# Reshaping a nanobody interface with a DUF4258 protein

The target was a DUF4258 domain-containing protein from Caldiarchaeum subterraneum, possibly a single domain of it.

Target sequence: MSIVFECRDFVGRRVILWLNNWRHILAKRPWVYEHRAKIIKAVEKPDMVLEGDLGELLAVKWFKGLLEGVYLVVVYRPLNGEGFIVTA

Starting nanobody (VHH): QVQLVESGGGSVQAGGSLRLSCAASGSPISTLVLAWFRQAPGKGREGVAVIHRFTLYSDAVKGRFTISQDNAKNTLYLQMNSLKPEDTAMYYCAAMYDDGDSILFVTAETMKYWGQGTQVTVSS

The two are predicted to dock like this:
Amino acid sequence: MSIVFECRDFVGRRVILWLNNWRHILAKRPWVYEHRAKIIKAVEKPDMVLEGDLGELLAVKWFKGLLEGVYLVVVYRPLNGEGFIVTA
Amino acid sequence: QVQLVESGGGSVQAGGSLRLSCAASGSPISTLVLAWFRQAPGKGREGVAVIHRFTLYSDAVKGRFTISQDNAKNTLYLQMNSLKPEDTAMYYCAAMYDDGDSILFVTAETMKYWGQGTQVTVSS
């Protein structure tokens, strides 16, 4: 199983995006391919982190510039005590 | 197909308040990502506020504007307090689907439905 990225969130939690999940995202939204670095940055240094009803985390980050007024939300959830995953 | 109609714009003195409404039809707003955008003359369209499972505001309006929704009336609101001349713009409500993806971009380019806009003019 291949990893697209692995990083630490704002409190040091391990967060992984698996290739299968990445392929699923890109199948629906191919343009997201160009924004992998923004996804990592949102997980590492979010403007806000919210907790969902099922224990998932939502990392929210605002990006200036070309994407003026852009909000990126990255949803990730616990993986059985072994870290967190970016879900499809 | 979702239709969005804004109302509540107008002219107001600096320091005043306005409440914008966005009546939606064609889909329950409870299933949508909803946002307000604005466009001042000669500038690009910029995000003002987003409501979904959270609320988020641009730095320019934080603490002065409040986004909210009434699912029973299928209506999105923007309460604008302590208005400044810099808030003068055409205000648009916009919507996109939440299809359950773990990565969600909320930009002018990702919005699927737009209202026609309502003008807000703040004089000093």
């Amino acid at each position: 199983m291949s990893i697209v990225f692995e990083c630490r969130d704002f409190v040091g939690r391990r967060v992984i995006l698996w290739l299968n999940n990445w392929r699923h995202i890109l199948a629906k939204r191919p343009w997201v391919y160009e924004h992998r670095a923004k996804i990592i940055k949102a997980v590492e240094k979010p403007d806000m982190v919210l907790e969902g009803d099922l224990g998932e985390l939502l990392a929210v980050k605002w990006f200036k510039g070309l994407l003026e007024g852009v909000y990126l939300v990255v949803v990730y959830r616990p993986l059985n005590g072994e870290g967190f995953i970016v879900t499809a | 197909q979702v239709q969005l109609v804004e109302s509540g714009g107008g002219s107001v003195q600096a320091g005043g308040s306005l409440r914008l409404s966005c009546a939606a039809s064609g889909s329950p707003i409870s299933t949508l990502v909803l946002a307000w955008f604005r466009q001042a003359p000669g500038k690009g369209r910029e995000g003002v506020a987003v409501i979904h499972r959270f609320t988020l505001y641009s730095d320019a309006v934080k603490g002065r504007f409040t986004i909210s929704q009434d699912n029973a009336k299928n209506t999105l609101y923007l309460q604008m307090n302590s208005l400044k001349p810099e808030d003068t713009a055409m205000y648009y409500c916009a919507a996109m689907y939440d299809d359950g993806d773990s990565i969600l971009f909320v930009t002018a380019e990702t919005m699927k439905y737009w209202g026609q806009g309502t003008q807000v003019t703040v004089s000093s």

Residues are numbered sequentially along each chain, not by an antibody scheme. All structures and binding effects here were computed and would need confirming by experiment.

The starting nanobody laid CDR3 along a target strand, with S102, L104 and V106 pairing backbone to backbone with target V75, V73 and Y71. Between them, I103 and F105 reached toward helical residues, while binder D99 and D101 met a basic patch at target K28 and R29. CDR2 covered hydrophobic target residues including L50, V60 and Y71.

Each candidate was compared with the parent sequence, the best design up to that point. Replacements always refer to the nanobody.

## 1. L104F/F105I

In CDR3, L104 paired with the backbone of target V73, and F105 nestled against target W31, V32, H35 and L72. The predicted effect was negative, and no reliable binding position emerged. Losing the ring at 105 may have mattered, but this pair could not separate the effects.

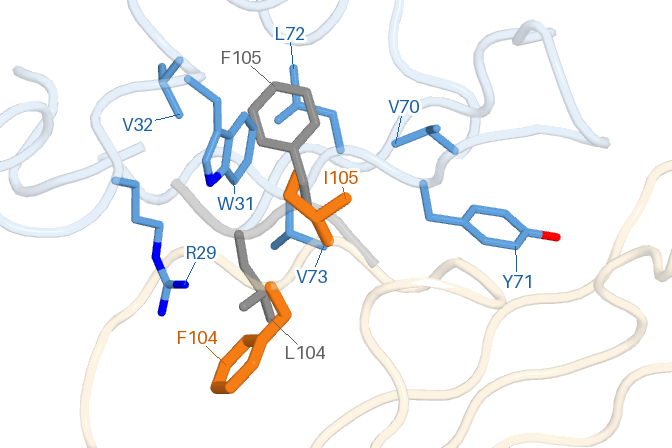
L104F/F105I near target W31, V32 and V73, with old side chains gray, new ones orange and target residues blue. These views use one predicted model apiece and draw its polar contacts as dashes; the text counts only contacts that most of the models share.

## 2. D59H/T110M

D59 in CDR2 grazed target W62, and T110 in CDR3 rested on target W31. This candidate was expected to be a weaker binder and could not be placed with confidence. Such modest contacts did not explain the loss.

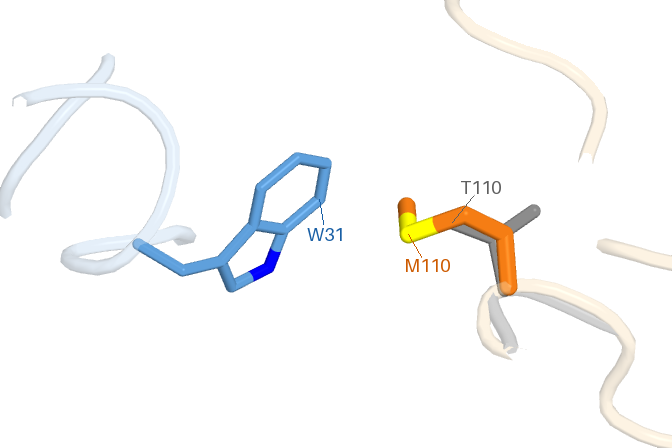
T110M beside target W31, overlaid on the parent's pose.

## 3. S102W/I103A/F105Q

S102 lay against target V75 and V86, I103 against target I25 and I39, and F105 by target W31. The combination was predicted to be damaging, leaving the complex uncertain. Added bulk at 102 or lost hydrophobic contact at 103 and 105 could each have contributed.

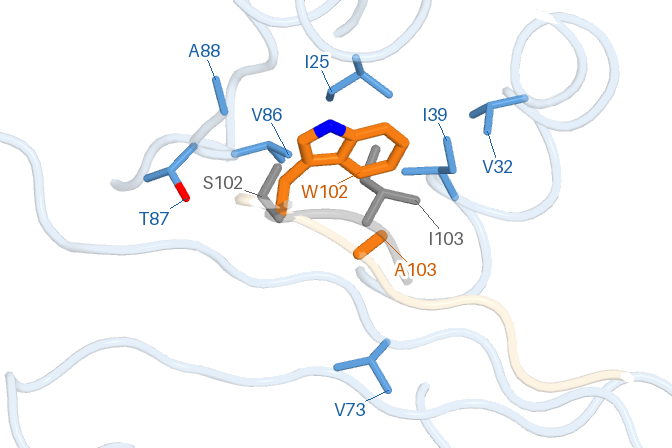
S102W and I103A near target I25, I39 and V86, overlaid on the parent's pose.

## 4. I103Y

Besides contacting target I25 and I39, I103 made a backbone hydrogen bond to target R29. The tyrosine variant was predicted to bind much more weakly, with no dependable arrangement. A long ring ending in a hydroxyl probably fitted poorly in a hydrophobic space that accommodated isoleucine.

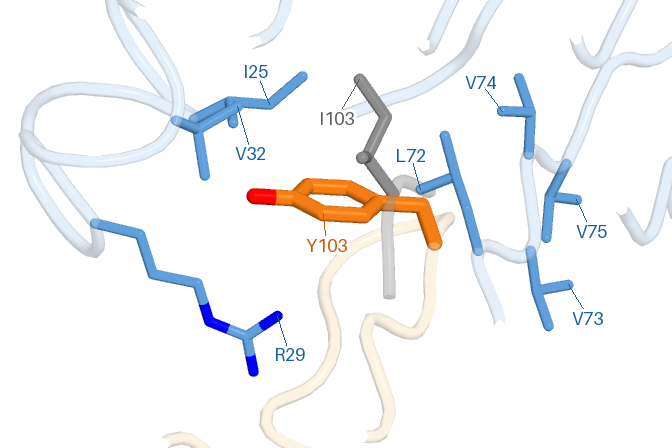
I103Y among target I25, R29 and V74, overlaid on the parent's pose.

## 5. S102D/L104F

S102 and L104 paired with the backbone of target V75 and V73, respectively. The predicted effect was negative, and the docking was unresolved. A charge beside target valines could have been costly, although L104F might also have contributed.

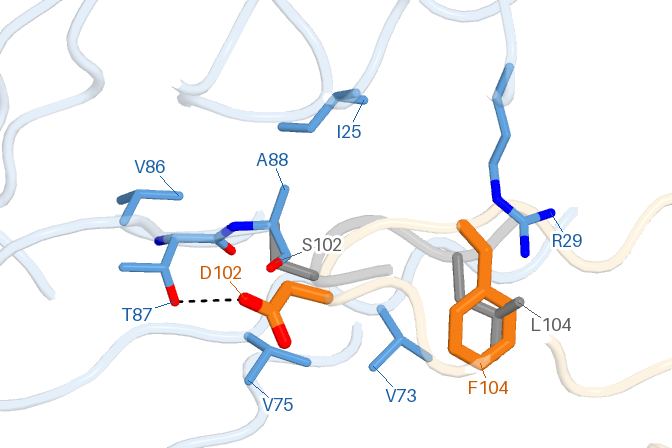
S102D/L104F near target V73, V75 and V86.

## 6. F105I

This time only F105 changed, at its site against target W31, V32, H35 and L72. The candidate was expected to be a weaker binder and found no convincing position. Isoleucine is also hydrophobic, so the site probably needed the reach and flat face of the ring. This replacement could have accounted for candidate 1 as well.

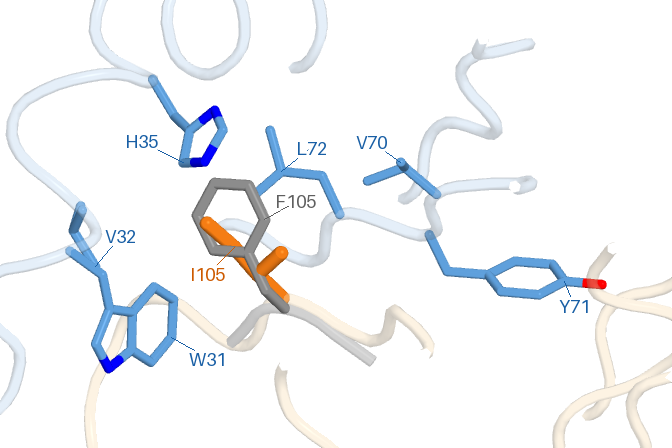
F105I beside target W31, V32, H35 and L72.

## 7. D99Q/I103A

D99 touched target K28 and formed a salt bridge with target R29, while I103 met target I25 and I39. The pair was predicted to be damaging, and its placement was doubtful. Either removing the charge or shortening the hydrophobic side chain might have been responsible.

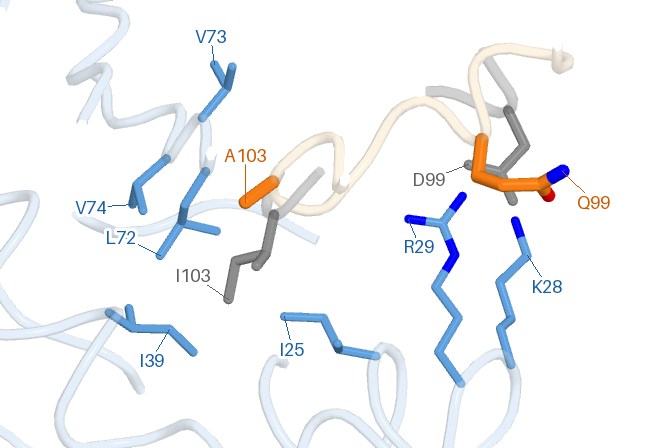
D99Q/I103A near target I25, K28, R29 and I39, overlaid on the parent's pose.

## 8. D101L/S102Y/V106N

D101 formed salt bridges with target K28 and R29, and S102 and V106 paired with target V75 and Y71. The predicted effect was strongly negative, with no trustworthy complex. Plausible causes were the lost charge, crowding at 102 and asparagine's lower preference for strands.

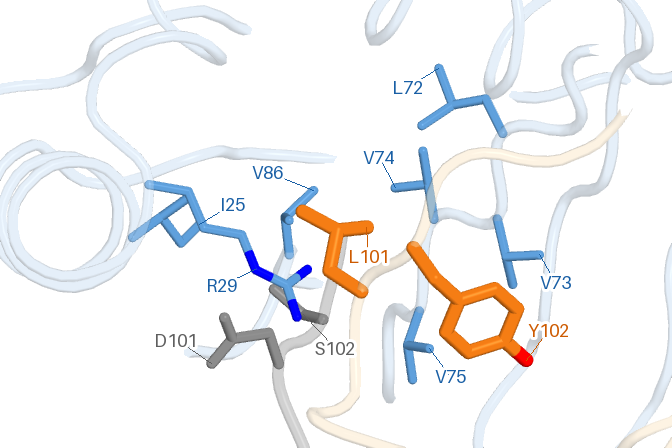
D101L and S102Y near target R29, V75 and V86, overlaid on the parent's pose.

## 9. V106I/T107G

V106 paired with target Y71, and T107 leaned on target V70. This candidate was predicted to bind more tightly and became the parent sequence.

I106 kept the backbone pairing, while G107 only brushed target G69 and V70. Binder F105 gained contact with target V70 and binder D101 with target K28, though binder S58 lost its hydrogen bond to target Y71. Glycine may have let the loop settle closer, but neither replacement was tested alone.

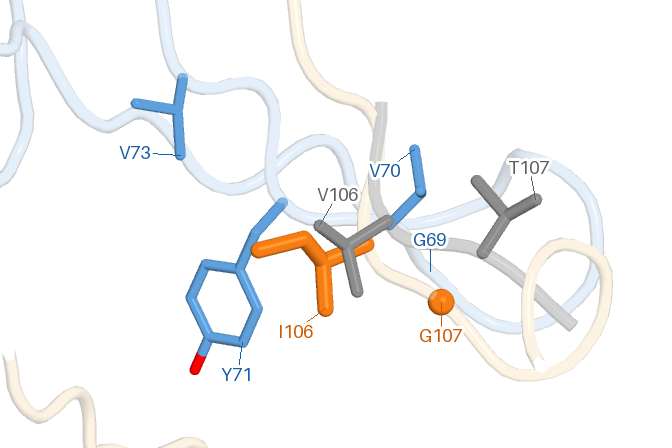
V106I/T107G beside target G69, V70 and Y71.

## 10. S102A

In the new parent sequence, S102 hydrogen-bonded to the backbone of target V75 and V86, and touched both along with target I85. Alanine was predicted to be advantageous and was carried forward.

A102 kept the pairing with target V75 and lay against target V86 and T87, giving up the hydrogen bonds to V86. A small nonpolar group probably suited this largely hydrophobic spot better than a hydroxyl, which must shed water to be buried.

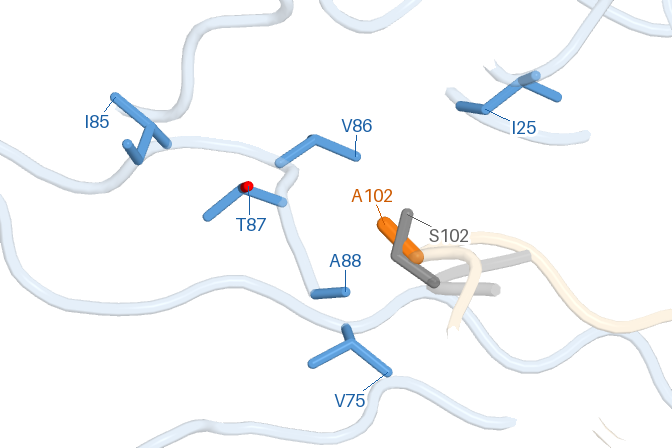
S102A among target V75, V86 and T87.

## 11. F54L

F54 in CDR2 covered target L50 and L58. Leucine was predicted to be tolerated, with essentially no change, so the parent sequence stayed. L54 retained only the contact with target L50, suggesting that the ring was dispensable here.

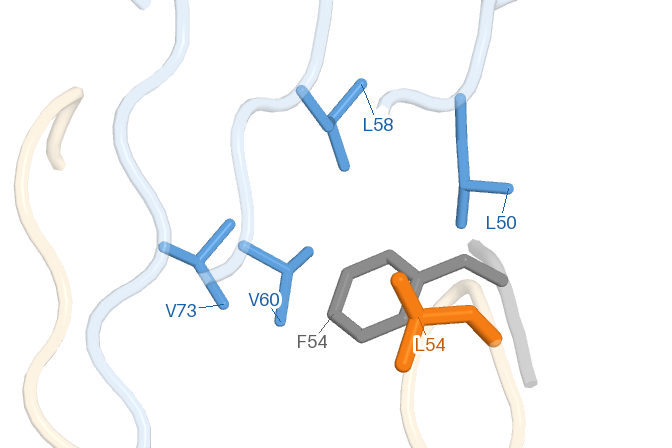
F54L near target L50 and L58.

## 12. A102I/L104N

A102 paired with target V75 and touched target V86 and T87, while L104 paired with target V73. The candidate was expected to be a much weaker binder, and its position remained unsettled. Isoleucine may have crowded the site, or asparagine may have destabilized the paired strand.

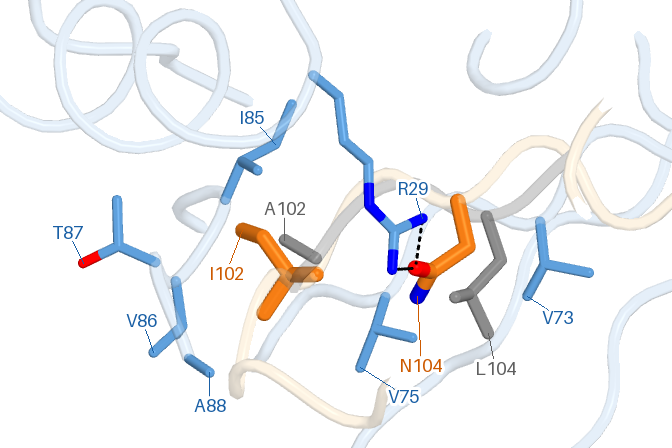
A102I/L104N near target V73, V75 and V86.

## 13. A102D/I106V

A102 sat against target V86 and T87, and I106 paired with target Y71. This combination was predicted to be severely damaging and gave no credible docking. Valine at 106 had supported the strand pairing in the starting design, making aspartate the likelier, though unproven, cause.

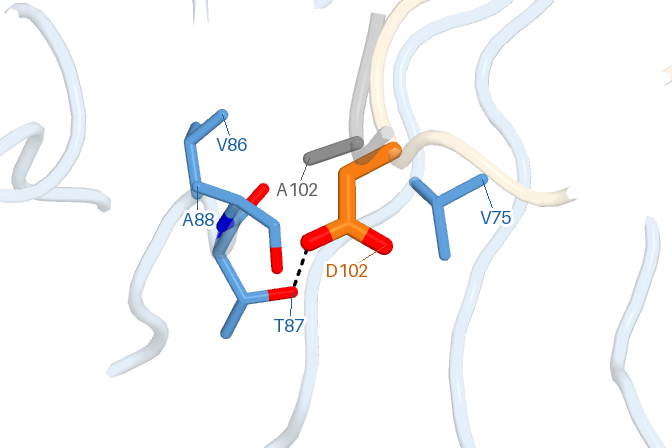
A102D beside target V75, V86 and T87.

## 14. P28T/H52G/F54I

P28 in CDR1 and H52 in CDR2 had no consistent target contact, whereas F54 touched target L50 and L58. The predicted effect was positive, and all three replacements entered the parent sequence.

T28 and G52 made no lasting contact either, I54 kept only target L50, and a salt bridge between binder R53 and target E56 disappeared. These contacts did not explain the gain, which might have come from altered loop shape.

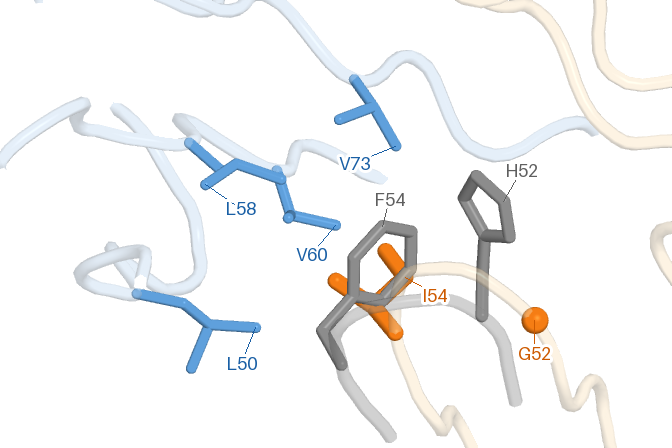
H52G and F54I with target L50, L58 and V60.

## 15. Y57T/G107L

Y57 in CDR2 skimmed target Y71, and G107 lightly met target G69 and V70. The candidate was predicted to bind far more weakly.

T57 made a backbone hydrogen bond to target Y71, L107 contacted target L67 and V70, and binder T110 regained target W31. However, binder F105 lost target V70. Leucine may have displaced the loop, though Y57T could also have been at fault.

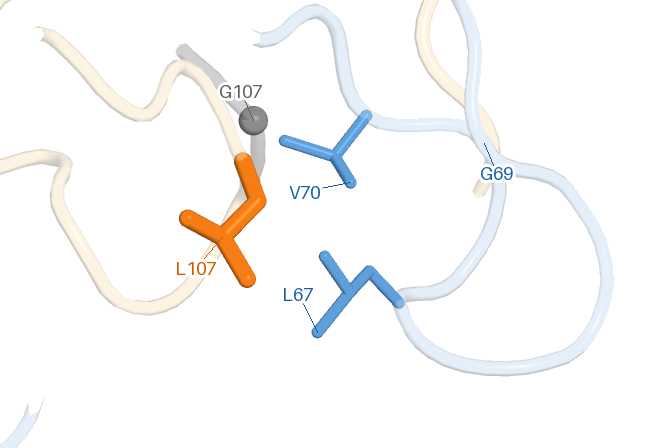
G107L beside target L67, G69 and V70.

## 16. S58R/A108R

S58 in CDR2 made marginal contact with target Y71, as did A108 in CDR3 with target E68. This candidate was expected to be a stronger binder and became the parent sequence.

R108 formed a salt bridge with E68 in the target loop, while R58 had no stable partner. Binder E109 also came against target E68, and binder F105 exchanged target V70 for L66. The new charge pair was the likeliest explanation, although A108R was not tested alone.

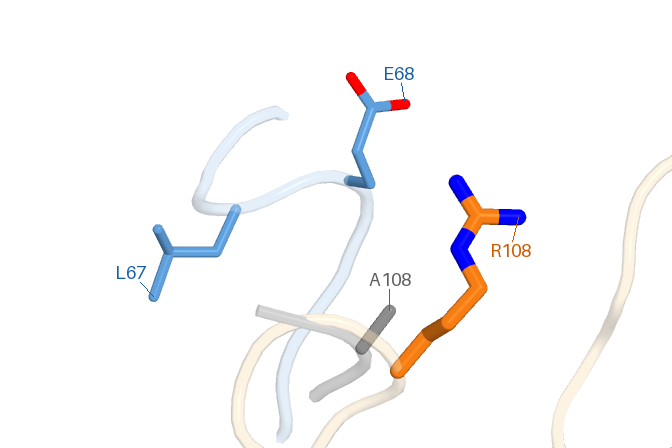
A108R beside target L67 and E68.

## 17. D99M/G107N/E109L

By now, D99 only grazed target K28 and R29. G107 brushed target G69 and V70, and E109 rested on target L67 and E68. The predicted effect was negative, so the parent sequence stayed.

M99 remained peripheral, N107 hydrogen-bonded to the backbone of target G69 and contacted V70, and L109 retained just a trace of contact with target E68. Binder G100 gained backbone pairing with target A88, but binder I103 lost its hydrogen bond to target R29 and traded V74 for V32. Binder F105 moved from target L66 back to V70. The new contacts may not have repaid this shift in the loop.

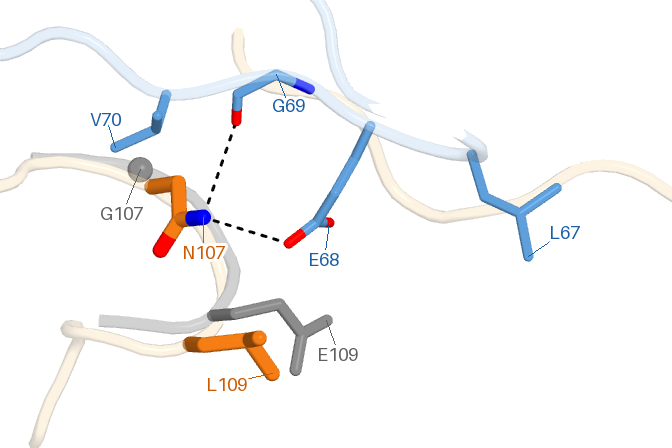
G107N and E109L near target L67, E68, G69 and V70.

## The resulting design

Candidate 16 was the best overall, carrying P28T/H52G/F54I/S58R/S102A/V106I/T107G/A108R. It was predicted to bind far more tightly than the start, with a confidently modelled interface.

Final sequence: QVQLVESGGGSVQAGGSLRLSCAASGSTISTLVLAWFRQAPGKGREGVAVIGRITLYRDAVKGRFTISQDNAKNTLYLQMNSLKPEDTAMYYCAAMYDDGDAILFIGRETMKYWGQGTQVTVSS

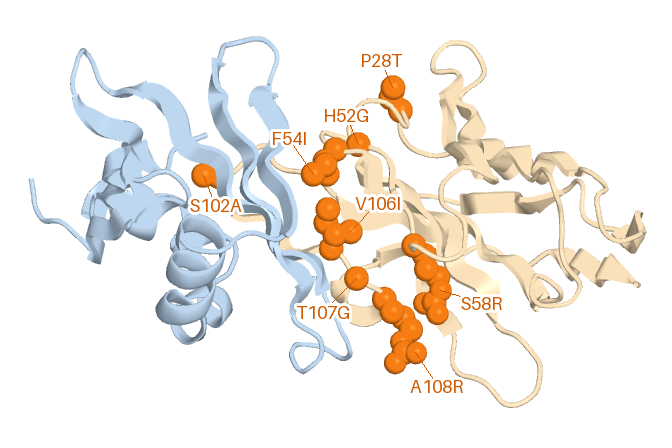
The final complex, with the target pale blue, the nanobody pale orange and side chains that differ from the start as orange spheres.

## What this target wants from a binder

The predictions favored a CDR3 strand in which binder positions 102, 104 and 106 paired with target V75, V73 and Y71. Alanine suited 102, with leucine retained at 104 and isoleucine at 106. Single replacements supported keeping isoleucine at 103, against target I25, I39 and V74, and phenylalanine at 105, against target W31, V32, H35 and L72.

The favored design flanked this core with complementary charges: binder D101 faced target K28 and R29, and binder R108 faced target E68. In CDR2, binder L56 covered target M48, V60 and Y71, while an aliphatic side chain at 54 sufficed for target L50.

The predictions argued most directly against tyrosine at 103 and isoleucine at 105. On weaker evidence from combined replacements, they also discouraged bulk or negative charge at 102, alanine at 103, changing L104, and larger residues in place of G107, even when those added contacts.